# Editing a nanobody against mitochondrial escape protein 2

The target was the RRM domain of mitochondrial escape protein 2 from *Coccidioides immitis*.

Target sequence: SRIKVEFLPTSPGASSVELTPELLYSLSRRYGKLADIIPQPSDSKIQPRYALLDFTRPSYAVIAKNCLHGYKVSASEGGGSAGTLLKLSYERK

Starting nanobody sequence: QLQLVESGGGLVQAGGSMRLSCAASRNVEDFPLGWHRQAPGKQRELVAKIFMGWIDYADSVKGRFTISRDNTKNTVYLQMNSLKVEDTAVYYCAAYDFDTQREYWGQGTQVTVSS

The two are predicted to dock like this:
């Protein structure tokens, strides 16, 4: 029941802001109960930055992906100088 | 509501170790939890926070302090090693409730580091 959330820029060449776990929780909790939010390892150089959402049931992950994939977090909402596009995909645990 | 009770503070020699505990009156699995401290005459500052798989520390305590939690006991811990006189402060446990948008604070526990 794991979703990978990638933090993409809203336009080519733009920067994006990695969302805080608190904001990710706020956006995701309405789709079902979360078991965990797991950050990308601090020493990872993989881009784009990402986080993992662990839902307690597979159906919650399906709902979250369908509803939250493609969501644009405004600069003011995300606490940064630029907006962020969320790309959600299923992840093996 | 939610009650938080800190324990484990006291007097310790510089270079020593101390573990603080914060017991919550109910399940806080989905609450951001943290330790803050306030030295005399200074503003309260965040020391460490834990929320699910995310942990963060103030620069001044990185490598010396470790936050952890035991959800079965509704308890959050702060292990403090290599203590310095500048770590002397009242340490507060805090939790944030997303449902009510309220912050909850414990009464604080005094940590005094003597040279």
């Amino acid at each position: 029941s794991r979703i990978k959330v990638e933090f993409l820029p809203t336009s080519p060449g733009a920067s994006s802001v990695e969302l805080t776990p608190e904001l990710l929780y706020s956006l995701s909790r309405r789709y079902g109960k979360l078991a965990d939010i797991i950050p990308q390892p601090s020493d990872s150089k993989i881009q784009p930055r990402y986080a993992l959402l662990d839902f307690t049931r597979p159906s919650y992950a399906v709902i979250a992906k369908n509803c939250l994939h493609g969501y644009k977090v405004s600069a003011s909402e995300g606490g940064g100088s630029a907006g962020t596009l969320l790309k959600l995909s299923y992840e093996r645990k | 509501q939610l009650q938080l009770v800190e324990s484990g503070g006291g007097l310790v020699q510089a270079g020593g170790s101390m573990r603080l505990s914060c017991a919550a009156s109910r399940n806080v699995e989905d609450f951001p939890l943290g330790w803050h401290r306030q030295a005399p005459g200074k503003q309260r500052e965040l020391v460490a926070k834990i929320f699910m798989g995310w942990i963060d520390y103030a620069d001044s305590v990185k490598g010396r302090f470790t936050i952890s939690r035991d959800n079965t006991k509704n308890t959050v811990y702060l292990q403090m090693n290599s203590l310095k006189v500048e770590d002397t402060a009242v340490y507060y446990c805090a939790a944030y409730d997303f449902d009510t948008q309220r912050e909850y604070w414990g009464q604080g526990t005094q940590v005094t580091v003597s040279s």

All structures and binding changes described here were computed by a model rather than measured.

## CDR2 and its neighbouring loops

The first mutant changed the nanobody's lysine 49 to asparagine and tryptophan 54 to leucine, both in CDR2 (numbered sequentially along each chain). It was predicted to bind far worse than the starting design, which remained the baseline. Lys49 had formed a salt bridge with target Glu22, while Trp54 had rested against target Pro21, Ile37 and Pro39 and hydrogen-bonded to the Ile37 backbone. The mutant could not be placed reliably, perhaps because asparagine lacks the charge and leucine lacks the broad ring and its hydrogen-bond donor.

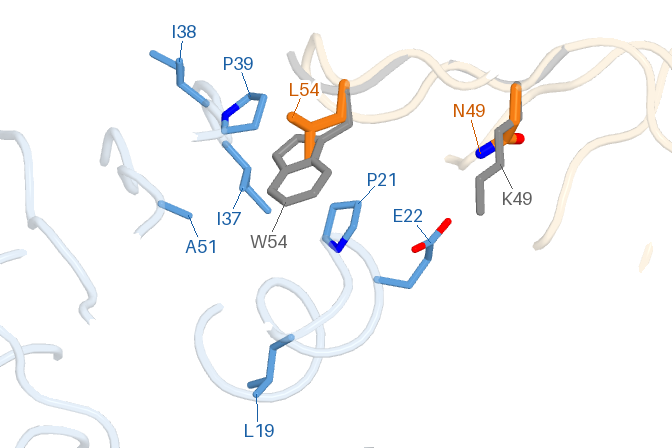
Lysine 49 to asparagine and tryptophan 54 to leucine on the baseline's pose, with old side chains gray, new ones orange and target residues, including Glu22 and Ile37, blue. Throughout, dashed lines are the polar contacts of just the one model drawn; only those that persist from model to model count as bonds in the text.

Changing glycine 53 to leucine in CDR2 and aspartate 99 to serine in CDR3 greatly reduced predicted binding. The Gly53 backbone had hydrogen-bonded to Asp36 and Ile37 on a target strand, and Asp99 had paired with Arg29 on a target helix. No dependable complex emerged, so crowding at the strand and loss of the charge pair were only possible explanations.

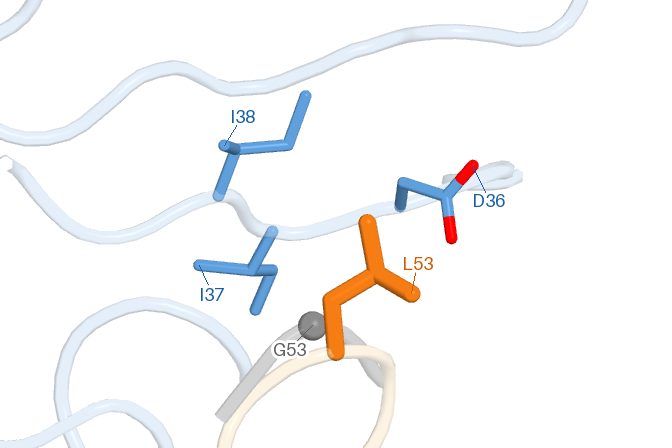
Glycine 53 to leucine, beside target Asp36, Ile37 and Ile38.

The next edits, proline 32 to lysine in CDR1 and glycine 53 to tyrosine, were together predicted to be very harmful. Pro32 had only grazed target Glu22, so it had little contact to lose. The mutant's placement was uncertain, but a bulky ring may have fitted poorly where the two backbones met.

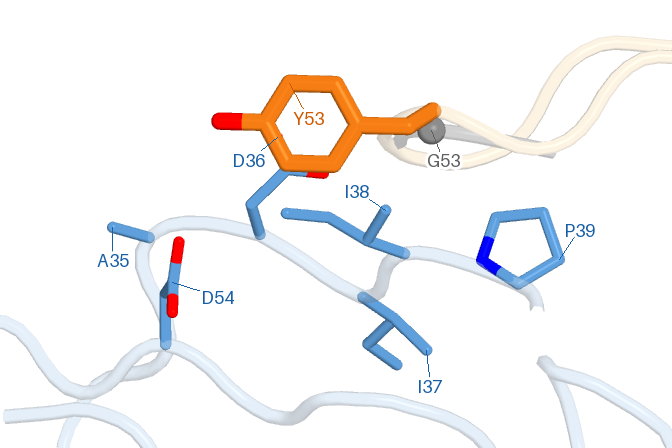
Glycine 53 to tyrosine on the baseline's pose, near target Asp36, Ile37 and Ile38.

With phenylalanine 51 to proline and tryptophan 54 to proline, the nanobody was predicted to bind far worse. Phe51 had lain against Pro21, Glu22 and Tyr25 on the target helix. The model found no convincing arrangement for this mutant, which lacked both aromatic rings and whose prolines may also have distorted CDR2.

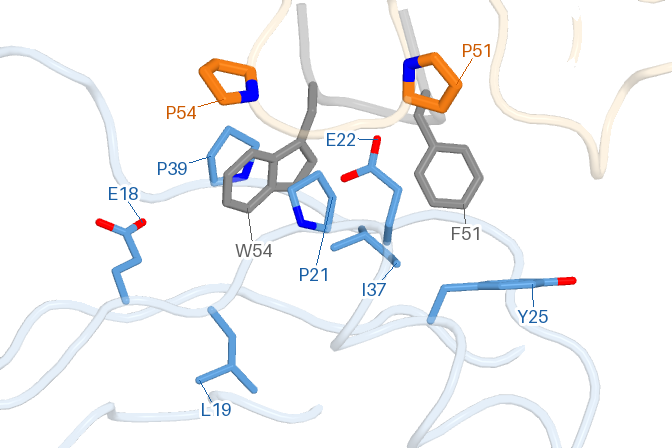
Phenylalanine 51 to proline and tryptophan 54 to proline on the baseline's pose, near target Pro21, Tyr25 and Ile37.

Pairing phenylalanine 51 to tyrosine with glycine 53 to tryptophan sharply reduced predicted binding. One edit added a hydroxyl to the ring facing the target helix, and the other put the largest side chain beside the strand. Without a trustworthy structure, neither could be singled out.

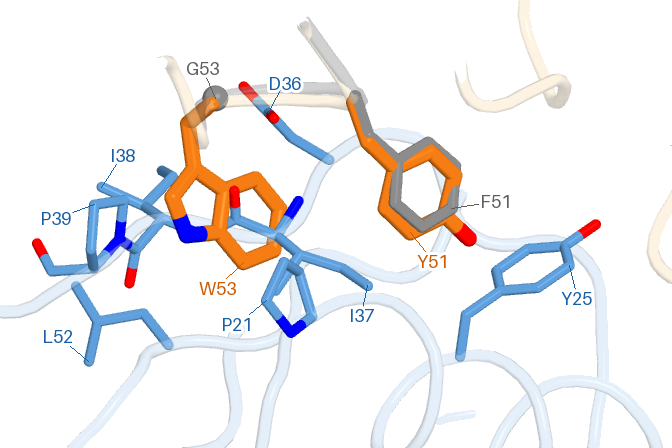
Phenylalanine 51 to tyrosine and glycine 53 to tryptophan on the baseline's pose, near target Pro21, Tyr25 and Ile38.

A mutant combining aspartate 30 to isoleucine with glycine 53 to methionine was predicted to bind much worse. In CDR1, Asp30 had made a hydrogen bond to target Tyr25 and a salt bridge to target Lys33. An isoleucine side chain can make neither, and methionine added bulk by the strand, although the new contacts could not be established.

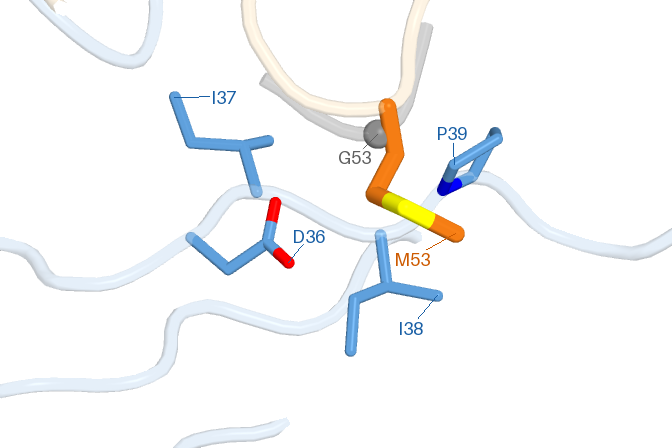
Glycine 53 to methionine, with target Asp36 through Pro39.

Phenylalanine 51 to tyrosine, together with aspartate 99 to tyrosine, was predicted to be very harmful, leaving the starting design as the baseline. The model settled on no clear binding mode. Losing the charge opposite target Arg29 may have mattered, as may burying a hydroxyl at position 51 without a partner.

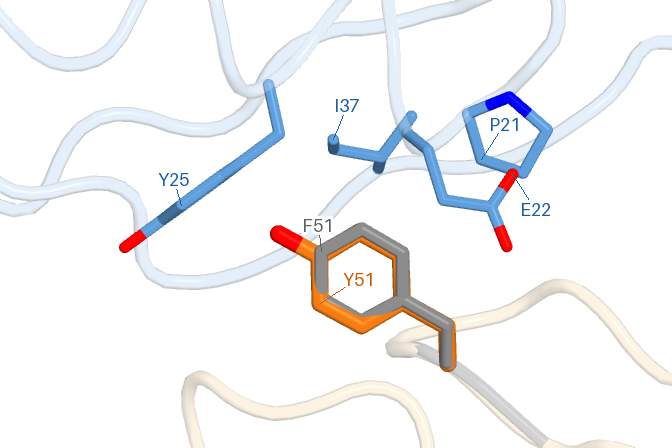
Phenylalanine 51 to tyrosine on the baseline's pose, near target Pro21, Glu22 and Tyr25.

## Around target Glu22 and Asp36

Changing proline 32 to arginine and glycine 53 to serine improved predicted binding, and this mutant became the baseline. Arg32 formed a salt bridge with target Glu22, which proline had scarcely reached. Ser53 kept the backbone bonds, added a side-chain hydrogen bond to target Asp36 and touched Ile38, suggesting that a small side chain fitted here. Either edit could have supplied the gain.

Nearby, Trp54 gained contact with target Leu19 and Ala51 but lost its hydrogen bond to Ile37. Asp30 and Phe51 stopped resting against target Tyr25 and Glu22, respectively.

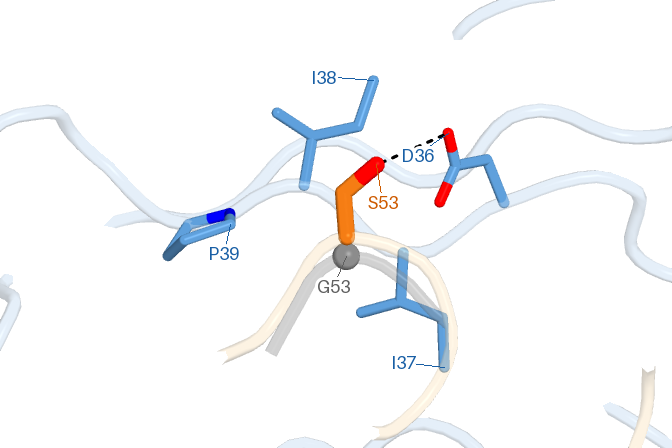
Glycine 53 to serine, beside target Asp36, Ile37 and Ile38.

Serine 53 to alanine and phenylalanine 98 to alanine were jointly predicted to be helpful, and both were carried forward. Ala53 kept the backbone bonds and the contact with target Ile38, so serine's hydroxyl appeared dispensable. In CDR3, Ala98 still touched target Tyr25 but no longer reached Glu22. The nanobody's Phe51 and Tyr96 now met that glutamate, and its Asp30 returned to target Tyr25, so the smaller side chains may have let their neighbours settle closer.

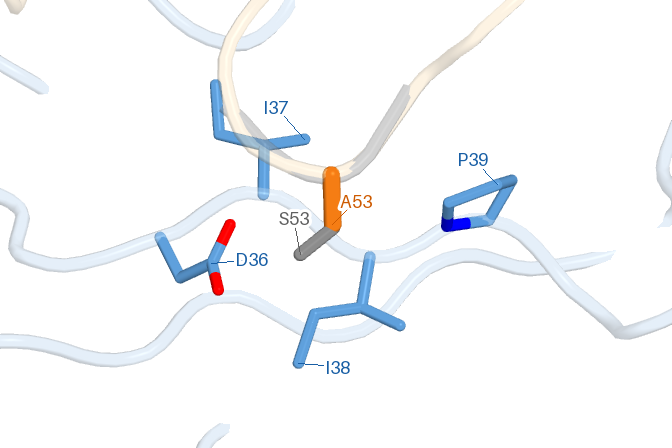
Serine 53 to alanine, with target Asp36 through Pro39.

## Between the target's helix and strand

Methionine 52 to phenylalanine, combined with alanine 98 to phenylalanine, left predicted binding essentially unchanged, and the baseline stood. Phe52 kept methionine's contacts with target Tyr25, Leu34, Asp36 and Ile37 and added Ala35. Phe98 regained target Glu22 and made a backbone hydrogen bond to Arg29. However, Tyr96 lost target Glu22 and Trp54 traded target Ala51 for Ile38, so gains and losses may have cancelled.

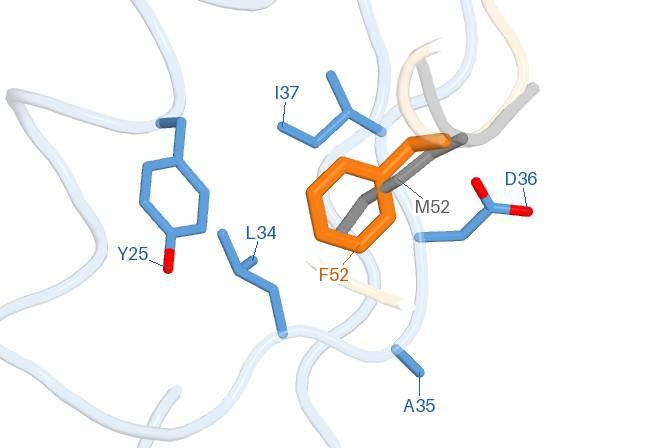
Methionine 52 to phenylalanine, among target Tyr25, Leu34, Ala35 and Ile37.

The mutant with phenylalanine 51 to tyrosine and methionine 52 to asparagine was predicted to bind far worse. The old side chains had together covered a largely nonpolar surface that included target Pro21, Tyr25, Leu34 and Ile37. More polar replacements probably suited it poorly, though there was no reliable complex to inspect.

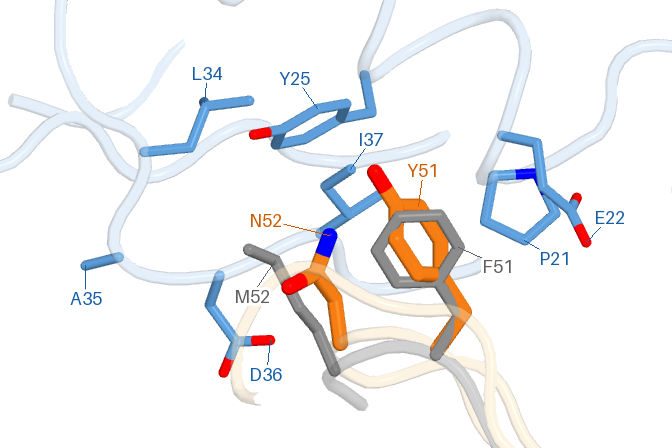
Phenylalanine 51 to tyrosine and methionine 52 to asparagine on the baseline's pose, near target Tyr25, Leu34 and Ile37.

With methionine 52 to phenylalanine and aspartate 56 to threonine, the nanobody was predicted to bind better, and both CDR2 edits entered the baseline. Phe52 again extended its reach to target Ala35, and the nanobody's framework Lys62 came against target Lys45. Position 56 had no lasting target contact before or after, so the contacts did not explain its role. Since Phe52 had brought no net gain alongside Phe98, it could not take sole credit.

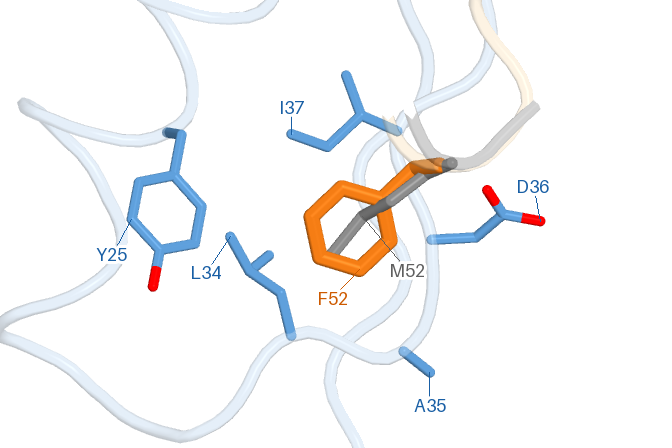
Methionine 52 to phenylalanine, with target Tyr25 and Leu34 through Ile37.

Reverting phenylalanine 52 to methionine while changing tryptophan 54 to lysine greatly reduced predicted binding. In the baseline, Trp54 had lain among target Leu19, Thr20, Pro21, Leu24, Ile37, Pro39, Pro48 and Ala51. The mutant could not be positioned with confidence. Methionine had served in earlier baselines, so the likelier cause was putting a charged chain into this mostly hydrophobic site.

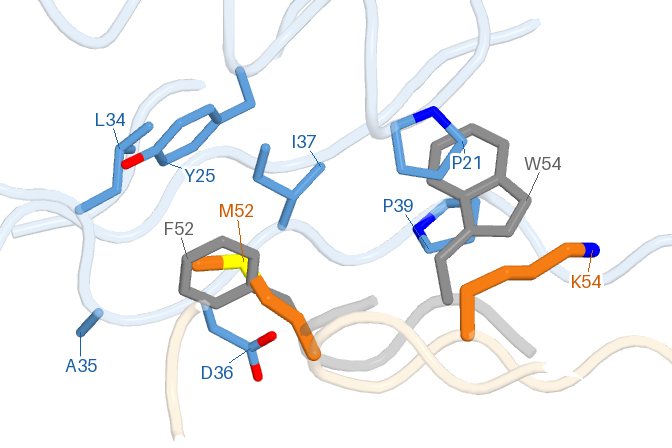
Phenylalanine 52 to methionine and tryptophan 54 to lysine, near target Pro21, Tyr25, Ile37 and Pro39.

## CDR1 and CDR2 across the target face

Arginine 32 to histidine plus alanine 53 to methionine was predicted to be very harmful. His32 touched target Glu22 but formed no salt bridge. Met53 kept the backbone bonds and lay against target Asp36 and Ile38, yet Phe51 lost target Glu22, and Trp54 lost target Thr20 and Pro48. A long side chain could therefore fit at 53, but perhaps at its neighbours' expense.

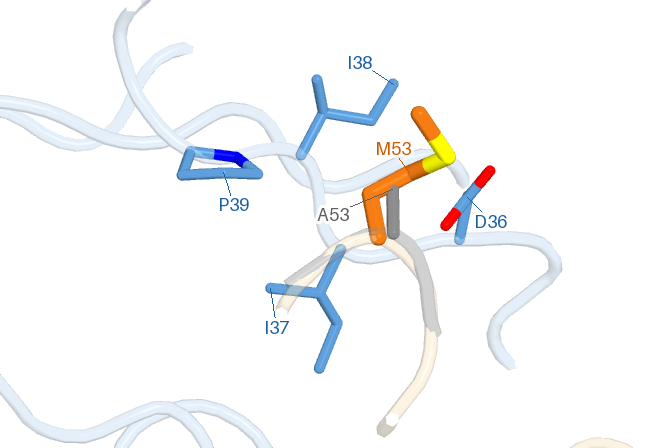
Alanine 53 to methionine, beside target Asp36, Ile37 and Ile38.

After phenylalanine 51 to asparagine and phenylalanine 52 to tryptophan, predicted binding was greatly reduced. Trp52 reached no target residue beyond those Phe52 had covered. Asn51 still touched target Pro21 and hydrogen-bonded to Glu22 but lost Tyr25, and the framework contact with target Lys45 disappeared. The new polar bond may have been a poor exchange for an aromatic ring against the helix.

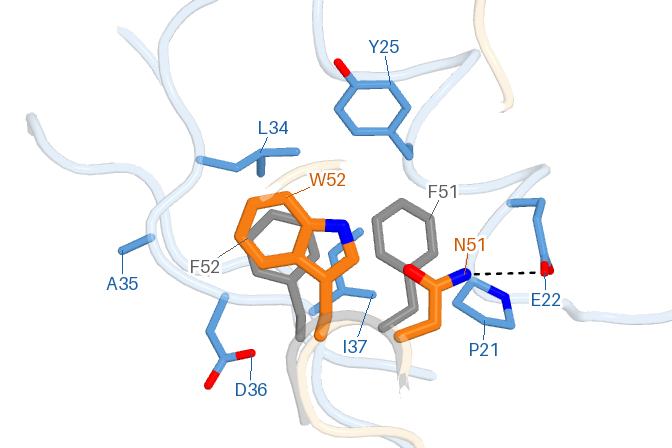
Phenylalanine 51 to asparagine and phenylalanine 52 to tryptophan, near target Pro21, Glu22, Tyr25 and Leu34.

A mutant carrying arginine 32 to threonine and arginine 102 to leucine was predicted to bind worse and was not kept. Thr32 replaced the salt bridge to target Glu22 with a hydrogen bond, while position 102 in CDR3 made no persistent contact in either form. Trp54, Lys62 and Asp99 also lost their packing against target Thr20, Lys45 and Tyr25, respectively. The missing charge pair was a plausible cause, though an indirect effect of Leu102 remained possible.

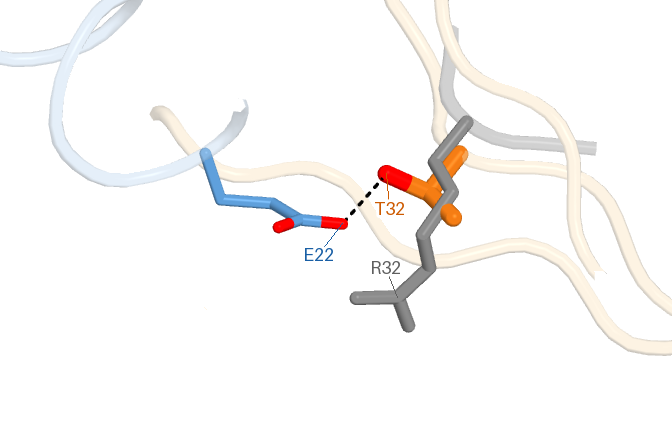
Arginine 32 to threonine, opposite target Glu22.

## The whole interface

The best design carried proline 32 to arginine, methionine 52 to phenylalanine, glycine 53 to alanine, aspartate 56 to threonine and phenylalanine 98 to alanine. It was predicted to bind far better than the start, with a confidently modelled interface.

Final sequence: QLQLVESGGGLVQAGGSMRLSCAASRNVEDFRLGWHRQAPGKQRELVAKIFFAWITYADSVKGRFTISRDNTKNTVYLQMNSLKVEDTAVYYCAAYDADTQREYWGQGTQVTVSS

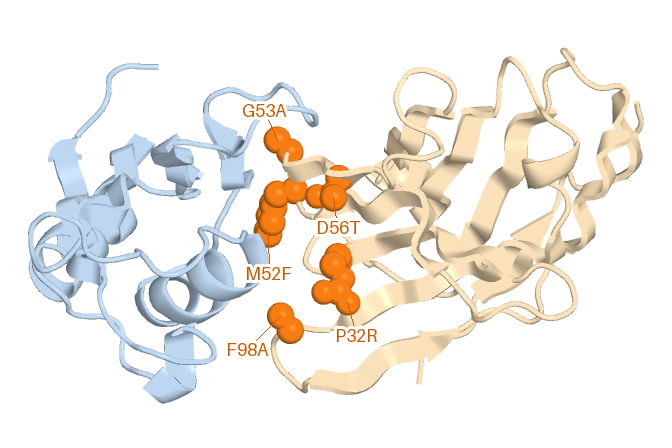
The final complex, with the target pale blue, the nanobody pale orange and side chains that differ from the start as orange spheres.

The predictions favored a hydrophobic CDR2 core, although paired edits left each position's preference an inference. Phe51 covered the target helix, phenylalanine or methionine at 52 spanned target Tyr25 and the strand, and Trp54 filled the site around target Pro21, Ile37 and Pro39. Position 53 did best with a small residue, alanine or serine, that touched target Ile38 while its backbone bonded to the strand.

Around that core, the predictions favored complementary charges: Arg32 opposite target Glu22, Glu29 and Asp30 opposite target Lys33, and Asp99 opposite target Arg29. Alanine was enough at 98. They disfavored designs that put bulk at 53, made 51 or 52 more polar, introduced prolines into the core, replaced Trp54 or gave up the surrounding salt bridges.